Tuning an antibody Fv against a DUF2007 domain

The target is a DUF2007 domain-containing protein from an unclassified member of the Flavobacteriaceae, and the sequence used here may be just one domain of it. The binding site centers on one face of a helix and takes in neighboring strand and loop residues and the C-terminal end of the chain.

Target sequence: MPHNFVLIYRGSLINVMSLSDALSTKGIVPIVKDPQESARLAGFASMTQQQTLWVHKSEEQQALQSLKSLAL

Starting Fv: VH: EVQLQQSGPVLVKPGASVKISCKASGYTLTSNLMHWVRQSNGKSLEWIGRINTNDGDTSYKHNFKDKASLTVDKSSSTAYMELHSLTSEDSAVYYCARIQVIYWGQGTTLTVSS VL: QAVVTQESALTTSPGETVTLTCRSSTGAVRDLHFANWVQEKPDHLFTGLIAGTTYRMPGVPARFSGSLIGDKAALTITGAQTEDEAIYFCALHIRGLQVFGGGTKLTVL

A model of the two together, with the target as the first chain:
């Protein structure tokens, strides 16, 4: 994870897509990570469907507002 | 199993307004975003906009800002799209969709005829 | 204004592998565009296949897979079946908008 990025949301891909939609109206481009992608690329068995969404620390409060707006 | 049930087909004259409903039922694993899309006779799909069903926040494609108004009634889990100043060019099948555009309602046929 | 482009038509045969592509006029398709693939069958039956570029929706046959290939999103059908004859649309999230491609008519002969 790049320096000064903070975790905003951990959950389903579907909710991450909706949160990314809300962030785009604020001009925020998040980092989205799929932990299973690394496992699939290394040939490991499928693990979880959980995804993580991260923003720069300076964007944290706006991102938290988007979470509340989506009731996440 | 998200199910999206839309209101029935509508036949109206140019200049009219109509309101199309989309009732969500079943357990939803998804966000609070409801999207609206139309498909014209040319088979193309156009995204109209979306509403946040939790707080009513809306976002529209530019050419639909004055054509469509999206609302939601949280108590009935029903989203609405009102279409204004209809012309024959607005004749299409209109869909609501959740999970961006992955789960679709059955469609509402709108016919605008003089 | 972003334009999303798909092949207008493709023909394949049962058992063949076919790949449909989805290109954006704004540049390379990446994970942040969350490429979604939907299938349209008669009469106006829309079924979501792939969400977020690679996630196959529950109940969708394993022969369907989503990926990025070069600067495009791709839907691959490995071992096409006659019931896969349909129109396939992709949609990309671009700067707050959902942008649909024109759809690919897949014929399975």

All structures and binding effects below are computed, not measured. Numbering runs sequentially along each chain and follows no antibody scheme. H: and L: mark the binder's heavy and light chains, and residues without a prefix belong to the target. Each step makes one mutation in the template, meaning the best design so far.

In the starting model, H:L33 lies against S18, D21 and L70, and H:R50 forms a salt bridge with D21. H:N32, H:N52, H:N54 and H:D55 hydrogen-bond to the target's tail at S69 and L70. H:I99 and H:Q100 meet I14 and M17, while L:F34 and L:Y55 cover the area around L13.

The first step is L:N36→M, and the variant's interaction is predicted to lose strength against the template. The asparagine in CDR-L1 only grazes M17, whereas methionine rests against it, a reasonable pairing of nonpolar side chains. However, H:D55 loses its hydrogen bond to S69, and the new contact apparently does not pay for the change.

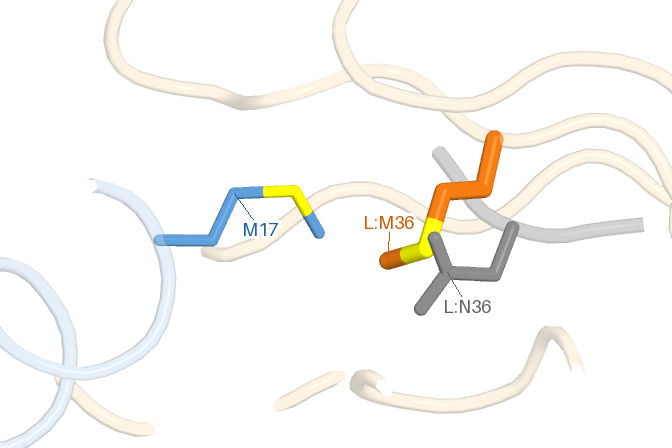
L:N36→M beside M17, with the old side chain in gray, the new one in orange and target residues in blue. Dashes in these pictures mark polar contacts in a single prediction; a bond that most other predictions lack is treated as absent in the text.

The short version for H:Q100→R: likely worse binding. This CDR-H3 glutamine lies against M17 and hydrogen-bonds to its backbone. Arginine instead makes a salt bridge with D21 and a hydrogen bond to S24. That sounds attractive, but the binder shifts and H:R50 loses its own salt bridge to D21. One ion pair replaces another, and L:F34 comes away from M17 as well.

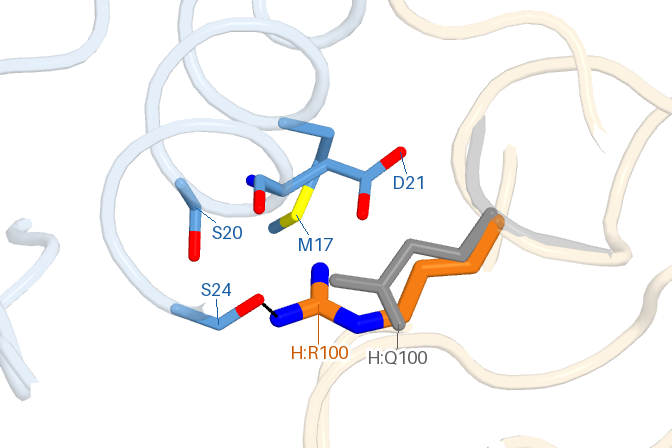
H:Q100→R with M17, S20, D21 and S24, the old binder laid onto the new pose.

Against the target, L:F34→W makes for an essentially unchanged binder in the prediction. Phenylalanine in CDR-L1 touches L13, V16, M17, S20 and V32. Tryptophan keeps all of these and adds a hydrogen bond to S20, while L:H93 gains one to D21. Either ring seems to cover the patch adequately, and the extra bonds bring no clear benefit, so phenylalanine stays.

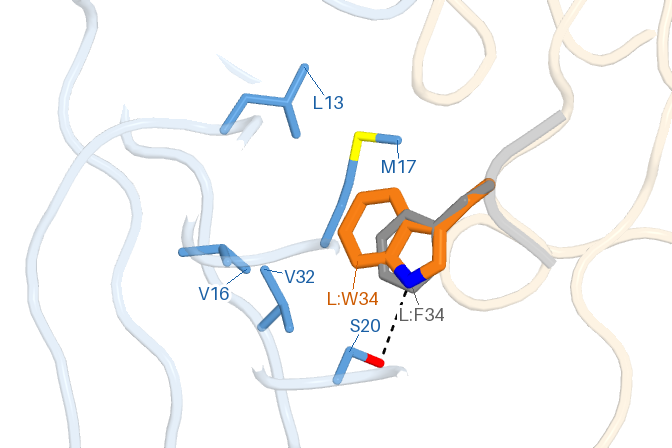
L:F34→W among L13, V16, M17, S20 and V32.

With H:L33→E, predicted binding suffers badly. The CDR-H1 leucine sits against S18, D21 and L70. Glutamate touches A22 but puts a negative charge close to D21, and repulsion is a likely part of the cost, along with the loss of a nonpolar side chain. The binder moves, breaking the H:R50 salt bridge and pulling L:Y55 off L13.

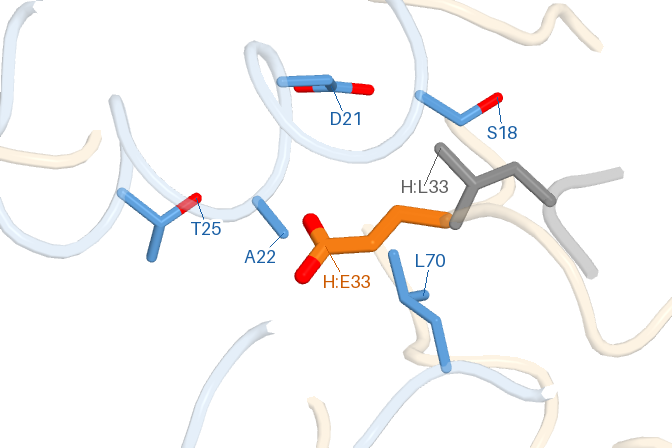
H:L33→E with S18, D21, A22, T25 and L70.

H:T30→Y on the target: probable impairment. Threonine and tyrosine both contact I14 from CDR-H1, so the large ring finds no new partner. Meanwhile H:N52 loses its hydrogen bond to the S69 backbone, which may account for the decline.

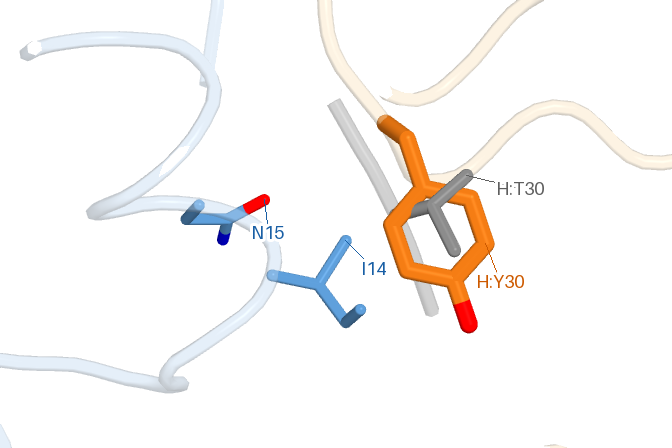
H:T30→Y near I14 and N15.

Following L:H93→W, the modelled complex shows severely impaired binding. Histidine in CDR-L3 only brushes S20, D21 and S24, and tryptophan makes fuller contact with D21 and S24. Although H:T30 gains a hydrogen bond to N15, H:N52 loses its bond to the S69 backbone and H:D55 loses its bond to S69 too. The indole may be too bulky to fit here without disturbing the heavy chain's hold on the tail.

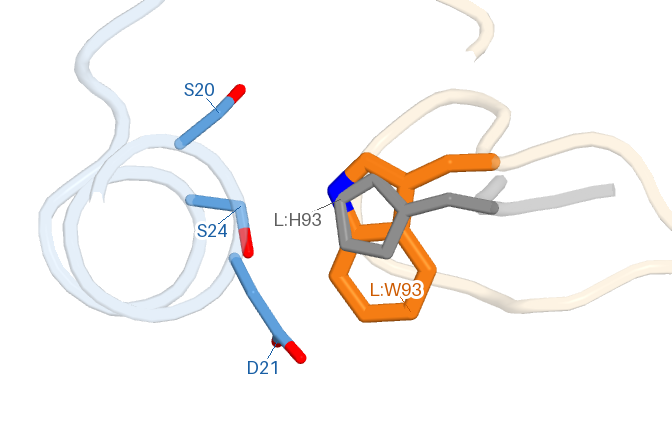
L:H93→W facing S20, D21 and S24.

The H:N52→R variant is expected to bind less strongly than the template. This CDR-H2 asparagine hydrogen-bonds to both the side chain and the backbone of S69. Arginine gives that up and reaches T25, where it makes a hydrogen bond but brings its positive charge near K26. The pose changes, costing the H:R50 salt bridge and the bond from H:N54 to S69. A short, neutral amide seems the better match.

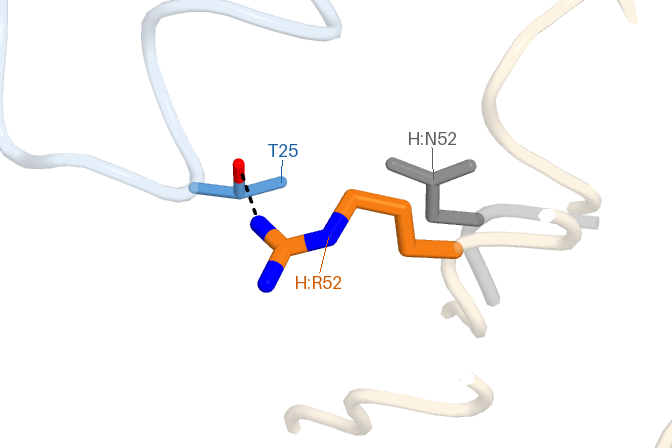
H:N52→R near T25, the old binder laid onto the new pose.

The short version for L:H93→L: likely better binding. Where histidine was only marginally in contact, leucine settles against S20, D21 and S24. Elsewhere, H:H35 gains a hydrogen bond to D21, H:R50 gains one to T25, and H:Q100 comes into contact with D21. Set beside the tryptophan result, this suggests a space that suits a medium-sized aliphatic side chain. This variant becomes the template.

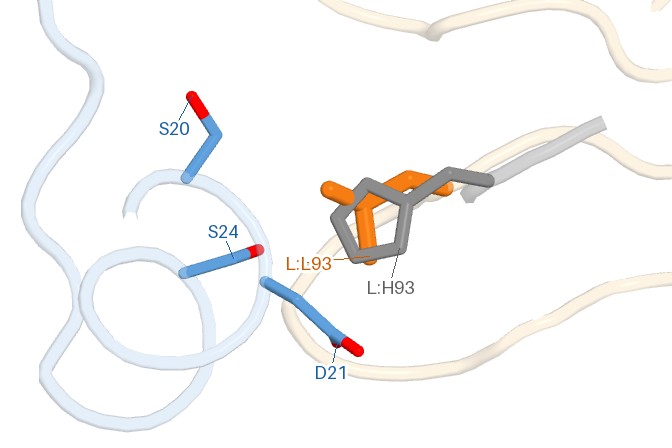
L:H93→L facing S20, D21 and S24.

H:Q100→F makes for a worse binder in the prediction. In the new template, glutamine touches M17 and D21 and still hydrogen-bonds to the M17 backbone. Phenylalanine contacts both and adds S18, but its ring cannot supply that bond. The recently gained bonds from H:H35 to D21 and from H:R50 to T25 also disappear.

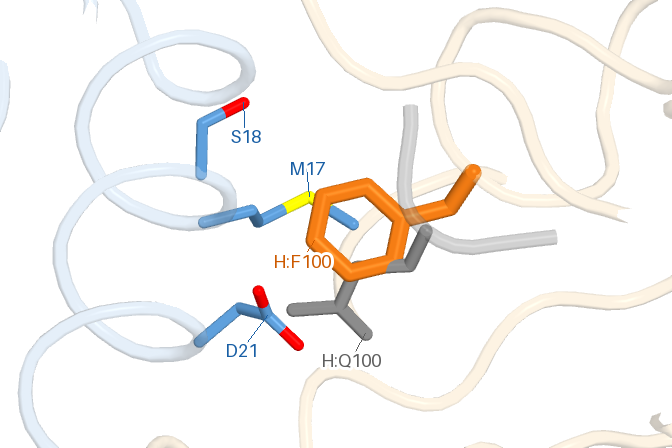
H:Q100→F with M17, S18 and D21.

As for H:L33→K, computed binding suffers heavily. Leucine lies against D21 and L70 in the template, and one might expect lysine to pair with the aspartate. The variant cannot be placed reliably on the target, though, so there are no new contacts to interpret. Since both charges fare so poorly here, the position probably needs an uncharged, nonpolar side chain.

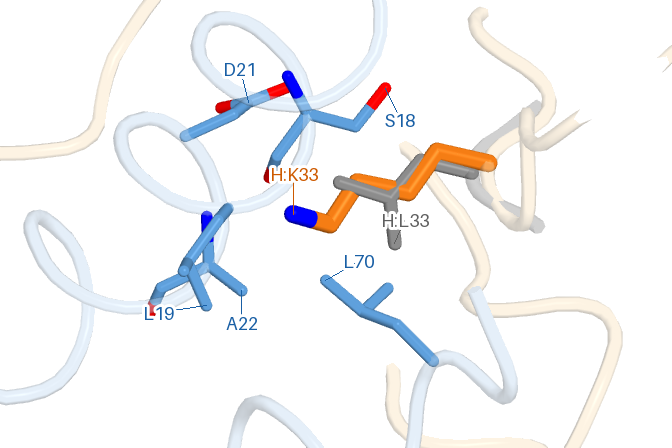
H:L33→K with S18, L19, D21, A22 and L70, the variant laid onto the earlier design's pose.

H:Q100→L on the target: probably a loss. Leucine preserves the contacts with M17 and D21 but not the hydrogen bond to the M17 backbone. The bonds from H:R50 to T25 and from the L:G96 backbone to S24 go too. With arginine, phenylalanine and leucine all falling short, the inference is that this spot prefers a side chain that is polar, neutral and of moderate size.

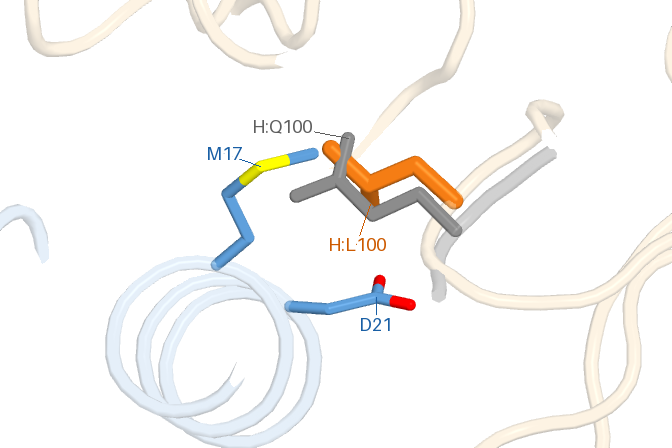
H:Q100→L beside M17 and D21.

Following L:A51→D, predicted binding is greatly impaired. This framework alanine rests against M17, and the aspartate variant yields no trustworthy model of the complex. A plausible reason is that a larger, charged group is pushed against a hydrophobic part of the helix, where it would be poorly solvated.

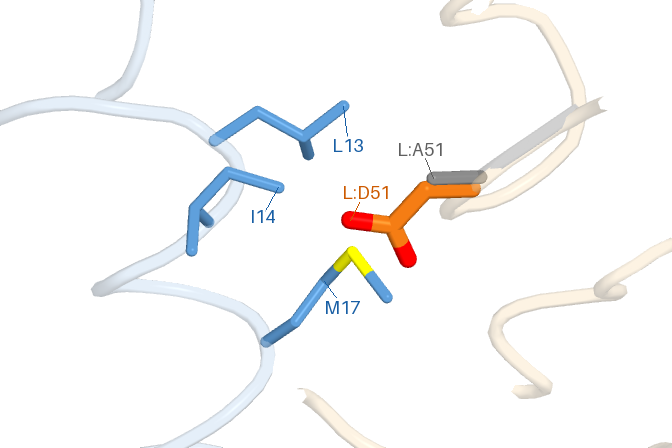
L:A51→D with L13, I14 and M17, the variant laid onto the earlier design's pose.

The interaction made by the H:N32→G variant is predicted to gain strength over the template. The CDR-H1 asparagine hydrogen-bonds to the L70 backbone, while glycine hardly reaches S18 or L70. But the binder resettles: H:T30 makes a backbone-to-backbone hydrogen bond with A71, H:V2 meets I14, and H:H35 closes against D21. In exchange, H:L33 leaves L70, and the bonds from H:R50 to T25 and H:Q100 to M17 are lost. Removing the side chain may give the loop the room or flexibility to meet the tail more favorably. The mutation joins L:H93→L in the template.

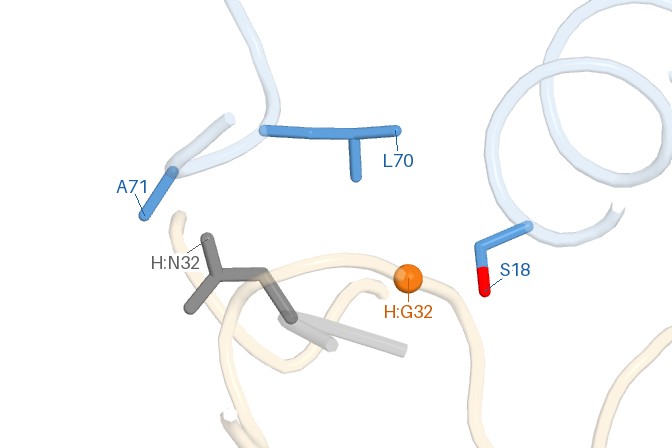
H:N32→G near S18, L70 and A71.

The short version for L:Y55→W: likely no real change. The CDR-L2 tyrosine now lies against L13 and M17, and tryptophan keeps both while extending to V32. Against that, H:V2 leaves I14, H:N54 leaves A71, and H:Q100 loses a hydrogen bond it has been making to S24. Gains and losses seem to cancel, and tyrosine is retained.

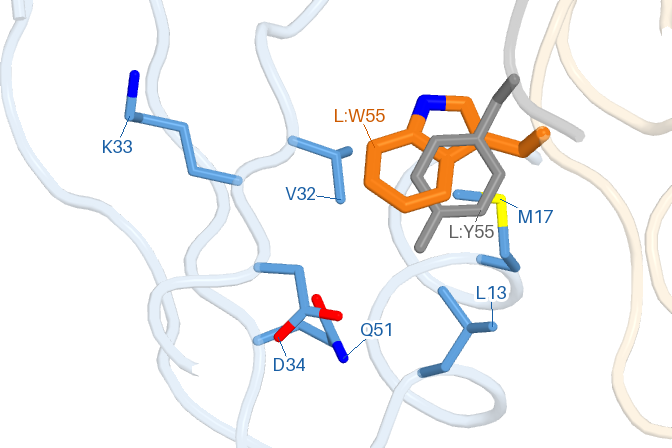
L:Y55→W with L13, M17, V32 and nearby target residues.

Against the target, L:Y55→N is expected to make a worse binder. Asparagine still touches L13 but no longer M17. The binder shifts, and although CDR-H1 picks up contacts with L70 and A71, it loses the backbone bond from H:T30 to A71, while H:V2 and H:H35 lose their packing against I14 and D21. Given that tryptophan is tolerated, the position seems to need a large ring that spans L13 and M17.

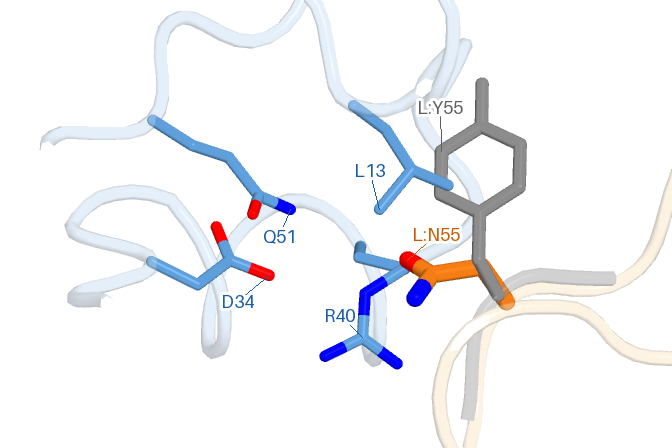
L:Y55→N with L13, D34, R40 and Q51, the old binder laid onto the new pose.

With H:D55→H, predicted binding is about the same. In this template the CDR-H2 aspartate is only just in touch with S69. Histidine sits more fully against it, but H:N54 loses its packing with S69 and A71. This looks like an even trade between neighbors, and the template is kept.

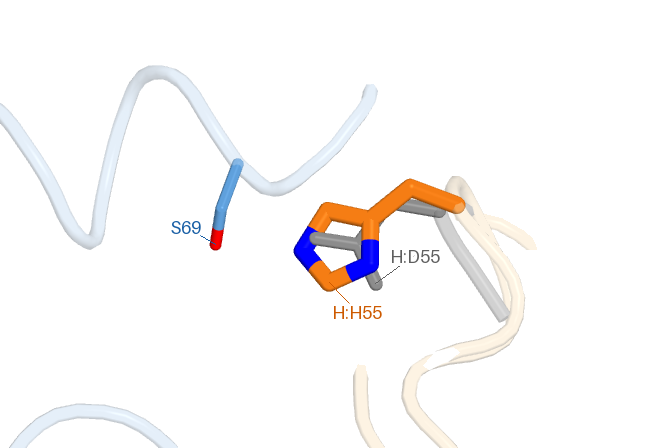
H:D55→H beside S69.

The best design overall carries L:H93→L and H:N32→G. It is predicted to bind far better than the starting Fv, and its interface is modelled with confidence.

Final Fv: VH: EVQLQQSGPVLVKPGASVKISCKASGYTLTSGLMHWVRQSNGKSLEWIGRINTNDGDTSYKHNFKDKASLTVDKSSSTAYMELHSLTSEDSAVYYCARIQVIYWGQGTTLTVSS VL: QAVVTQESALTTSPGETVTLTCRSSTGAVRDLHFANWVQEKPDHLFTGLIAGTTYRMPGVPARFSGSLIGDKAALTITGAQTEDEAIYFCALLIRGLQVFGGGTKLTVL

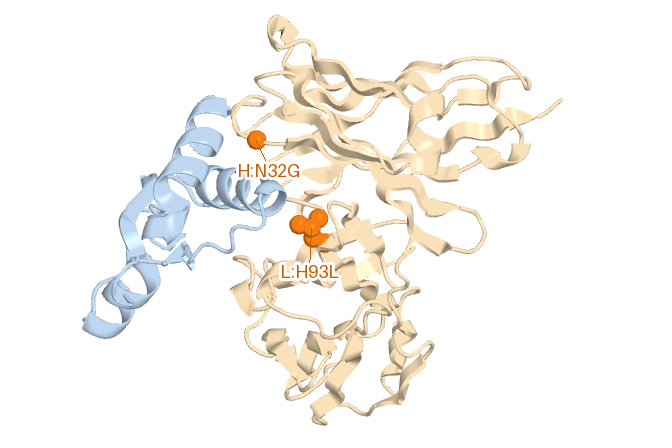
The whole final complex, with the target in pale blue, the binder in pale orange and the side chains that differ from the start as orange spheres.

The predictions favor a binder that covers the hydrophobic end of the helix with nonpolar and aromatic side chains. In the final model, H:V2, H:Y27, H:I99 and H:Y103 gather around I14, H:I99 and L:Y55 share M17, and L:Y55 and L:P58 meet L13. Position L:55 does best with a large aromatic, and L:51 with its small alanine. L:F34, where tryptophan was also tolerated, ends up against S24, V29 and P30.

Farther along the helix, they favor neutral partners for D21 and S24: leucine at H:33 and L:93, with hydrogen bonds from H:H35 to D21 and from H:Q100 to both. H:R98 adds one to S18. At the tail, the preference is for short amides at H:52 and H:54 bonding to S69, and for glycine at H:32, with the H:T30 backbone paired to A71.

The changes to avoid, according to these models, are either charge at H:33, an acid at L:51, arginine at H:52 or H:100, nonpolar replacements for H:Q100, methionine at L:36, a small polar residue at L:55, and bulky rings at L:93 or H:30. A new contact at the mutated position often comes with losses elsewhere, so each mutation needs judging across the whole interface.